# A minibinder interface on the DNA mismatch repair protein MutT

This site on MutT from Actinomycetota poses a mixed chemical problem. A binder must cover nonpolar side chains, supply hydrogen-bond partners to exposed backbone, and accommodate a rim rich in arginine. The structures and binding effects described here are a prediction model's estimates, presumably reasonable but never measured.

Target sequence: MTYTSAIDVLLLLIRDSTVLLALRNGTGFADNQWNLPSGKLEAGEDAASALLRETHEEIGLTLDRASLTLSSMVHFRNEHGEGRLGLFFRPRWWDGEPVNAEPHKCARIAWFPLDALPDNTYPYTRIGVDLYQRRRNFAAHGWNT

Starting 67-residue minibinder: RVRVEDDSNDPDFIEFSVAEVEELIRNGLSPSATEGLTPQQEAMFRILVLLQRGEATPVEVDPRLFQ

This is the structural model for those sequences.
């Protein structure tokens, strides 16, 4: 029996023990919650390409594909009961400084200490950052077992 | 340029280089590519391989590893 899932790619942009987060703005869902730059894998693209595309769209960085590592995965069940598989990529280097490139969806971006994320961090994001902080490759969330 | 290094040799935490996985795909995956990985790390590697080949779902991975 084959299981299929929606795929998300999420960016762990980490420097000096801080991670870049984006504050969701006026969407009616998870409003005023901090998130990693992220998005869905689209038909016809590989996961690294999706991550590069979402990063450029959301924070204006053009990442070097050669810098990417897959750091962790999370099997996440969202508040609508939909199962998703999140792939958390960490670039080992990048050029330039991130900016808020989607101001209609994002109130601001900011760097937070890995061990002191805002209280209003979305669970998907918190889990991914925590996995990196605790040096673990996998977690599940939202599956009442 | 910002560069972040992780030189830990923790066997319980492995980050997979996209470039190295793509090179393995180009050269033909060997059975030894997953030696020493935990079951979750092997599933993680195999999913990355599928997605980098342009396969949209993890159809060949036991889904119980993700619950």
């Amino acid at each position: 029996m084959t299981y299929t899932s929606a795929i998300d790619v999420l960016l762990l942009l980490i420097r000096d023990s801080t991670v870049l987060l984006a504050l969701r703005n006026g969407t009616g869902f998870a409003d005023n919650q901090w998130n990693l730059p992220s998005g869905k894998l689209e038909a016809g693209e590989d996961a690294a390409s999706a991550l590069l595309r979402e990063t450029h769209e959301e924070i204006g960085l053009t990442l070097d594909r050669a810098s990417l590592t897959l750091s962790s995965m999370v099997h996440f069940r969202n508040e609508h009961g939909e199962g998703r598989l999140g792939l958390f990529f960490r670039p080992r280097w990048w050029d330039g400084e991130p900016v808020n490139a989607e101001p209609h969806k994002c109130a601001r971006i900011a760097w937070f200490p890995l061990d002191a994320l805002p209280d209003n961090t979305y669970p998907y994001t918190r889990i991914g950052v925590d996995l990196y902080q605790r040096r673990r490759n996998f977690a599940a969330h939202g599956w009442n077992t | 340029r910002v560069r972040v290094e992780d030189d830990s040799n923790d066997p319980d935490f492995i980050e997979f280089s996209v470039a190295e996985v793509e090179e393995l795909i180009r050269n033909g995956l060997s059975p030894s590519a997953t030696e020493g990985l935990t079951p979750q790390q092997e599933a993680m590697f195999r999913i990355l391989v599928l997605l980098q080949r342009g396969e949209a779902t993890p159809v060949e991975v036991d889904p119980r590893l993700f619950q």

Each variant is compared with the working design, the best so far. Residues belong to the binder unless attributed to the target.

## Helix 2 and the surrounding loops

The first variant pairs M44→N with L65→W and is predicted to be neutral. In helix 2, M44 lies against target L70, S72, M73 and N137. Asparagine keeps the M73 contact and hydrogen-bonds to the backbone of N137, perhaps offsetting the lost packing. Loop residue L65 only grazes target F138, and tryptophan finds no lasting partner.

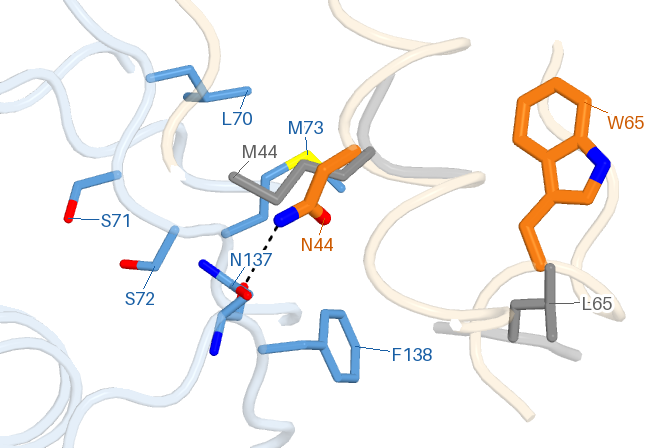
M44→N and L65→W near target L70, M73, N137 and F138, with old side chains gray, new ones orange and target residues blue. These views use one predicted model apiece and draw its polar contacts as dashes; the text goes by what most predictions agree on, which may be fewer bonds.

A56→V leaves predicted affinity about the same. Neither side chain makes steady contact from this loop position, so the added bulk presumably buries no target surface.

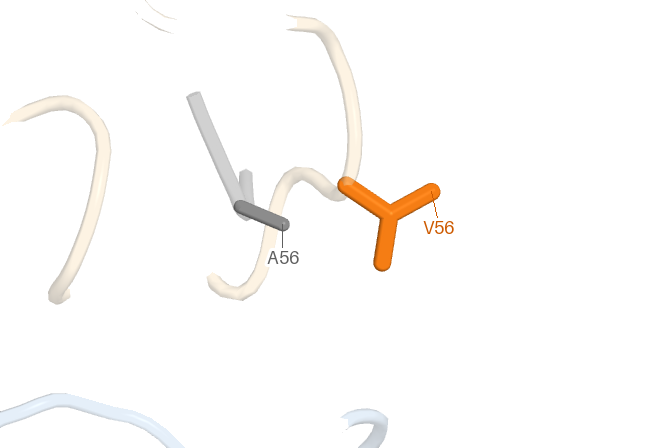
A56→V, with no target residue near enough to be drawn.

Combining F16→R with L48→V gives a large predicted loss. Position 16 keeps its backbone hydrogen bond to target L70. In helix 2, the shorter valine still touches target L70 but trades F89 for L87, while L51 loses target A47. Poorer filling of this nonpolar patch is a plausible cause, though the arginine may also contribute.

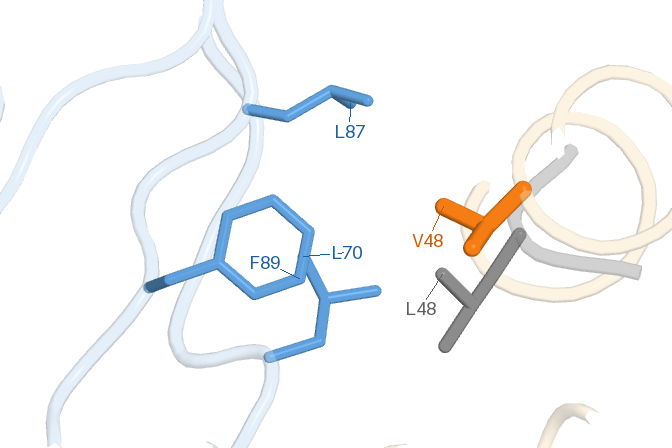
L48→V beside target L70, L87 and F89.

## The loop preceding helix 1

For S17→R, the predicted effect is positive. Serine scarcely reaches target L68, T69 and R92, whereas arginine lies against T69 and R92. F16 also gains packing on target L70, although M44 loses it. The long side chain seems to cover enough surface to outweigh the like charge of target R92. This variant becomes the working design.

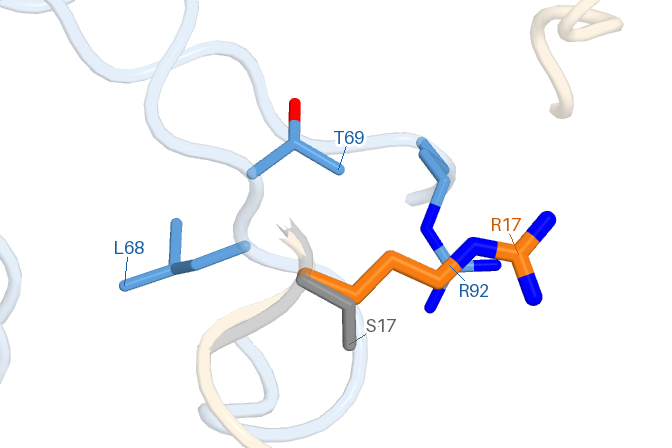
S17→R beside target L68, T69 and R92.

With R1→D and R17→L together, predicted affinity falls sharply. The model cannot place this binder with confidence, so its new contacts are unknown. Aspartate puts a negative charge where R1 forms a salt bridge with target D95, and leucine replaces the arginine resting on target T69 and R92. Either change could be responsible.

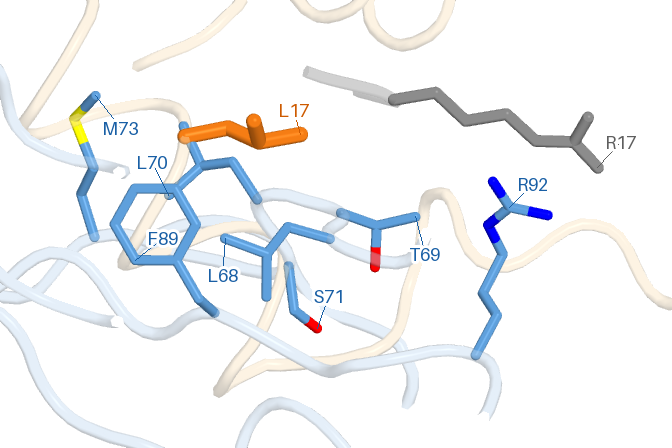
R17→L laid onto the earlier design's pose, near target T69 and R92.

E15→D is predicted to be deleterious. Like glutamate, aspartate hydrogen-bonds to target S71 and forms a salt bridge with target R90, but its packing moves from S71 to T69. Elsewhere, P58 loses target S5 and L65 loses target M73. Keeping the polar bonds with a shorter side chain may shift the binder unfavorably.

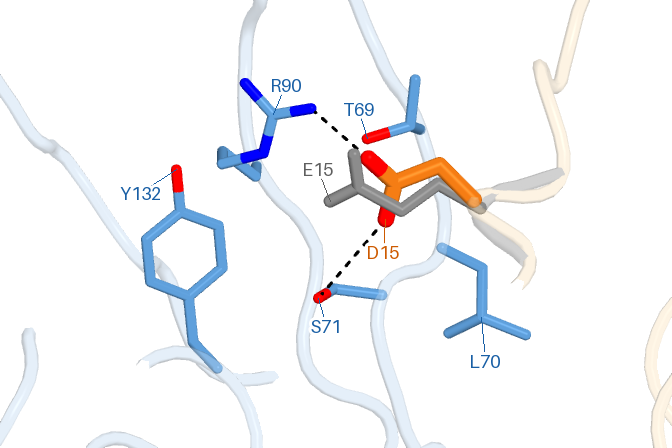
E15→D among target T69, S71 and R90.

## The rim of the interface

T57→H brings no clear predicted change. Threonine only brushes target L41, while histidine packs against target L41 and E42 and hydrogen-bonds to the backbone of E42 and A43. These added loop contacts do not explain the flat result, and threonine stays.

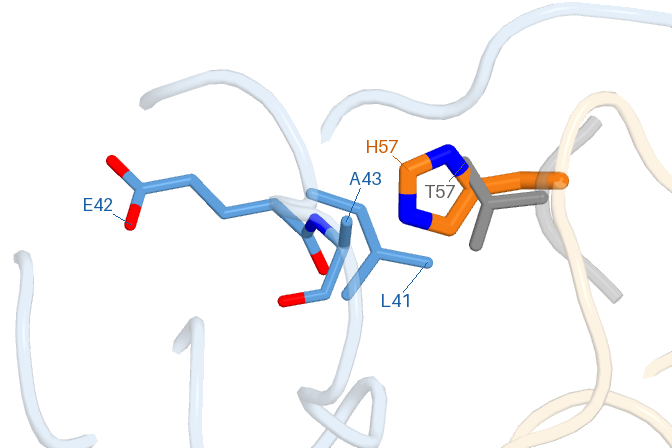
T57→H beside target L41, E42 and A43.

The pair V4→I and S8→E, in the N-terminal loop, is also predicted to be neutral. Isoleucine packs on target R92 but gives up valine's backbone bond to that residue and its contact with target W94. Glutamate loses serine's hydrogen bond to target R135. These interactions appear individually modest, perhaps because water competes well at the rim.

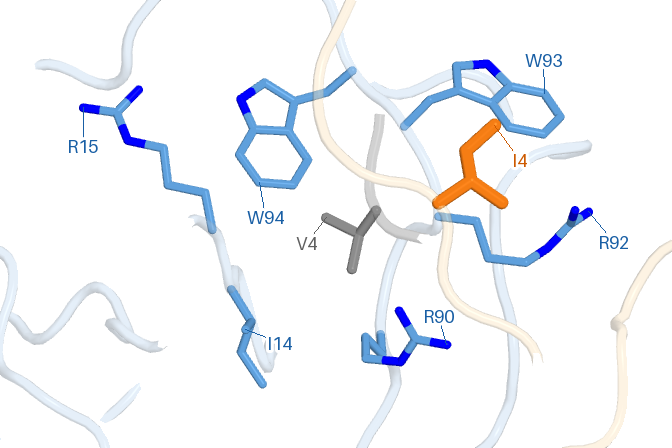
V4→I near target R92 and W94.

Predicted affinity falls when V2→G accompanies L51→Y. V2 packs on target R15 and W94 and forms a backbone bond with W94. Glycine keeps none of this, and R1 and V4 lose contacts too, suggesting that a more flexible terminus frays. In helix 2, tyrosine retains target I7 and gains L41 and a backbone bond to A47, but loses leucine's packing on A47 and L87. The two effects cannot be separated.

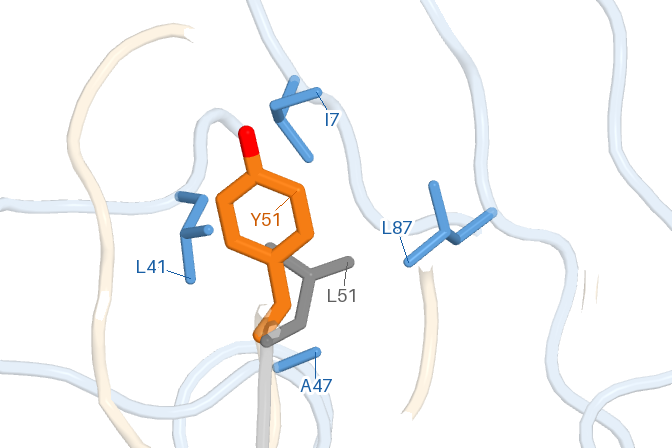
L51→Y among target I7, L41, A47 and L87.

## The arginine-rich edge and the start of strand 1

The predicted effect of E15→R is strongly negative. The hydrogen bond to target S71 and the salt bridge to target R90 disappear, leaving a positive charge close to target R90 and R135. Repulsion is the likely explanation. Unlike R17, this arginine makes no packing contact that might compensate.

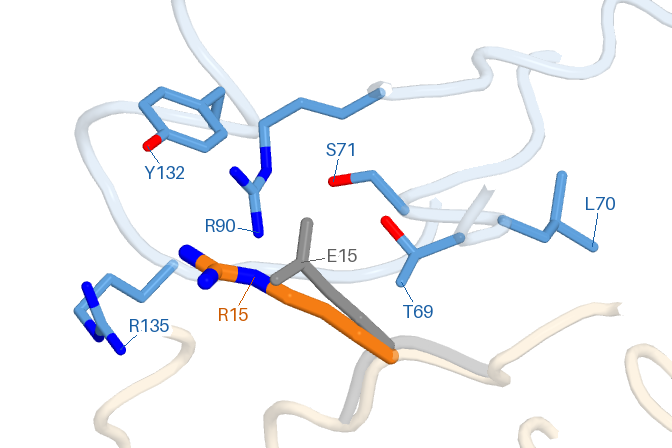
E15→R near target S71, R90 and R135.

F13→G with P58→K leaves predicted affinity essentially unchanged. Glycine gives up the ring's packing on target R135, R136 and N137, while lysine, in strand 1, touches target T4 and S5 as proline does. M44 gains target L70 and F138, which may help compensate.

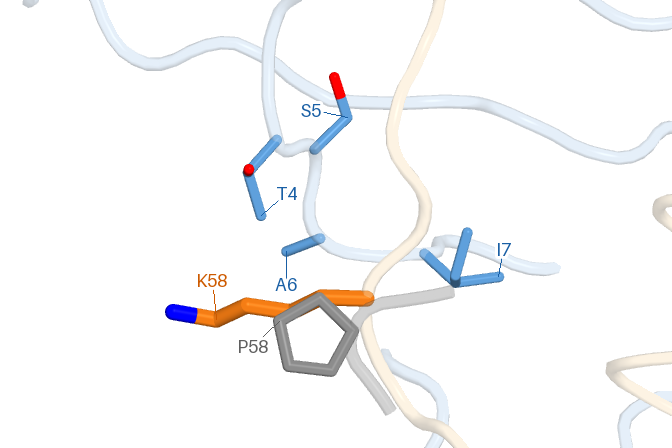
P58→K beside target T4 and S5.

Together, E15→Q and P58→A yield a predicted gain. Glutamine replaces the salt bridge to target R90 with a hydrogen bond and loses target S71. Alanine only skims target T4 through I7. Meanwhile F13 gains target Y132, Q41 gains target F138 and M44 regains target L70, although a few other contacts lapse. Glutamine preserves glutamate's length, and alanine restores a backbone NH to the strand, so either might help the binder settle. Both pass into the working design.

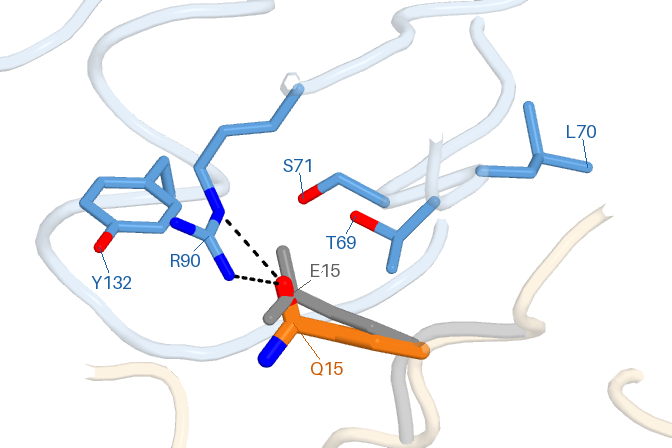
E15→Q near target S71, R90 and Y132.

## The N-terminal loop

R1→F combined with D12→E is predicted to be neutral. Phenylalanine keeps the packing on target W93 and D95 without the salt bridge, and position 12 remains marginal to target R135 and N137. D10 gains a salt bridge with target R135. A positive charge at position 1 therefore seems optional.

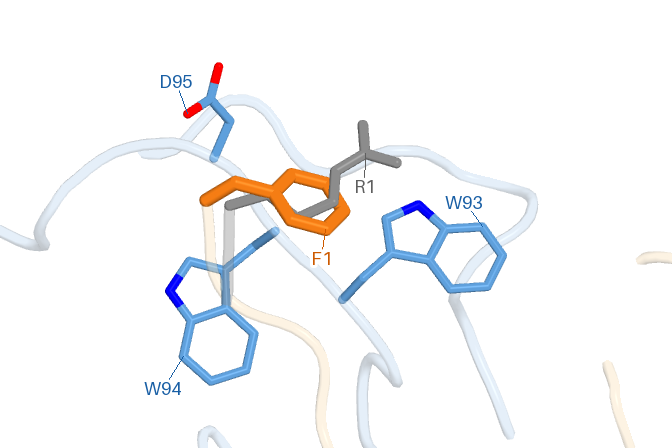
R1→F beside target W93 and D95.

## Strand 1 and the end of helix 2

V59→R produces a predicted loss. Valine packs on target I7 and forms a backbone bond with target S5, whereas arginine only packs on target T4. The backbone bond from T57 to target I7 also disappears. Valine's β-branched side chain favors strands, and replacing it probably disturbs the pairing between the chains.

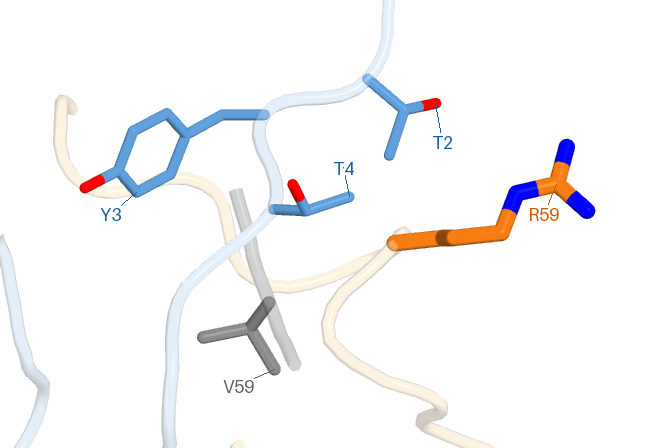
V59→R near target T2, Y3 and T4, with the old binder laid onto the new pose.

Predicted affinity holds level with Q52→M. Glutamine packs on target D46 and hydrogen-bonds to the backbone of target A47 and A48. Methionine simply packs on A48, while L51 acquires a backbone bond to target A47. The exchange appears roughly even.

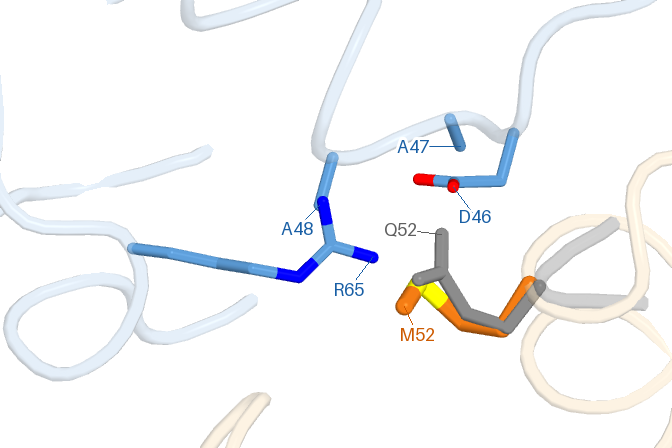
Q52→M beside target D46, A47 and A48.

For E60→D, the predicted effect is negligible. Glutamate hydrogen-bonds to target T2 and T4, including the T4 backbone, and packs on T4. The shorter aspartate keeps just a hydrogen bond to T4, suggesting that the extra reach contributes little.

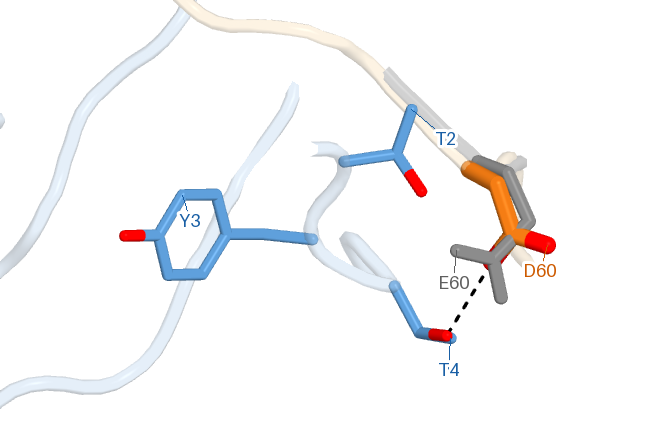
E60→D beside target T2 and T4.

## What the predictions favor at this site

The best design overall carries S17→R, E15→Q and P58→A. It is predicted to bind better than the starting design, with a confidently modelled interface.

Final sequence: RVRVEDDSNDPDFIQFRVAEVEELIRNGLSPSATEGLTPQQEAMFRILVLLQRGEATAVEVDPRLFQ

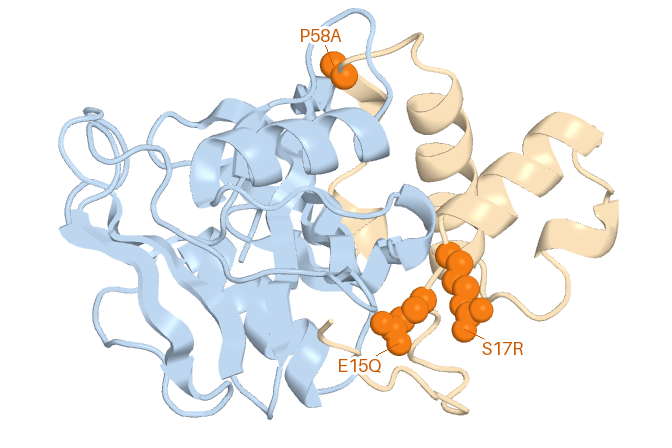
The final complex, with the target pale blue, the binder pale orange and side chains that differ from the start as orange spheres.

The modelled interface rests on nonpolar packing flanked by backbone hydrogen bonds. M44, I47, L48, L51 and F66 cover the patch that includes target L70, M73, L85, L87 and F138. The predictions favor keeping leucine at 48 and 51, although both were changed only in paired substitutions, and position 44 appears to tolerate asparagine.

Backbone bonds join V2 and V4 to target W94 and R92, F16 and V18 to target L70 and L68, and T57, V59 and V61 to target I7, S5 and Y3. Valine is favored at 59 and, less certainly, at 2.

Along the charged edge, the predictions favor arginine at 17, where it can lie against the target, and a glutamine-length hydrogen-bonding side chain at 15, here accompanied by alanine at 58. They disfavor arginine at 15 or 59, aspartate at 15, and the combinations R1→D with R17→L, F16→R with L48→V, and V2→G with L51→Y. Positions 52, 56, 57 and 60 accept the substitutions tried, but with no predicted gain.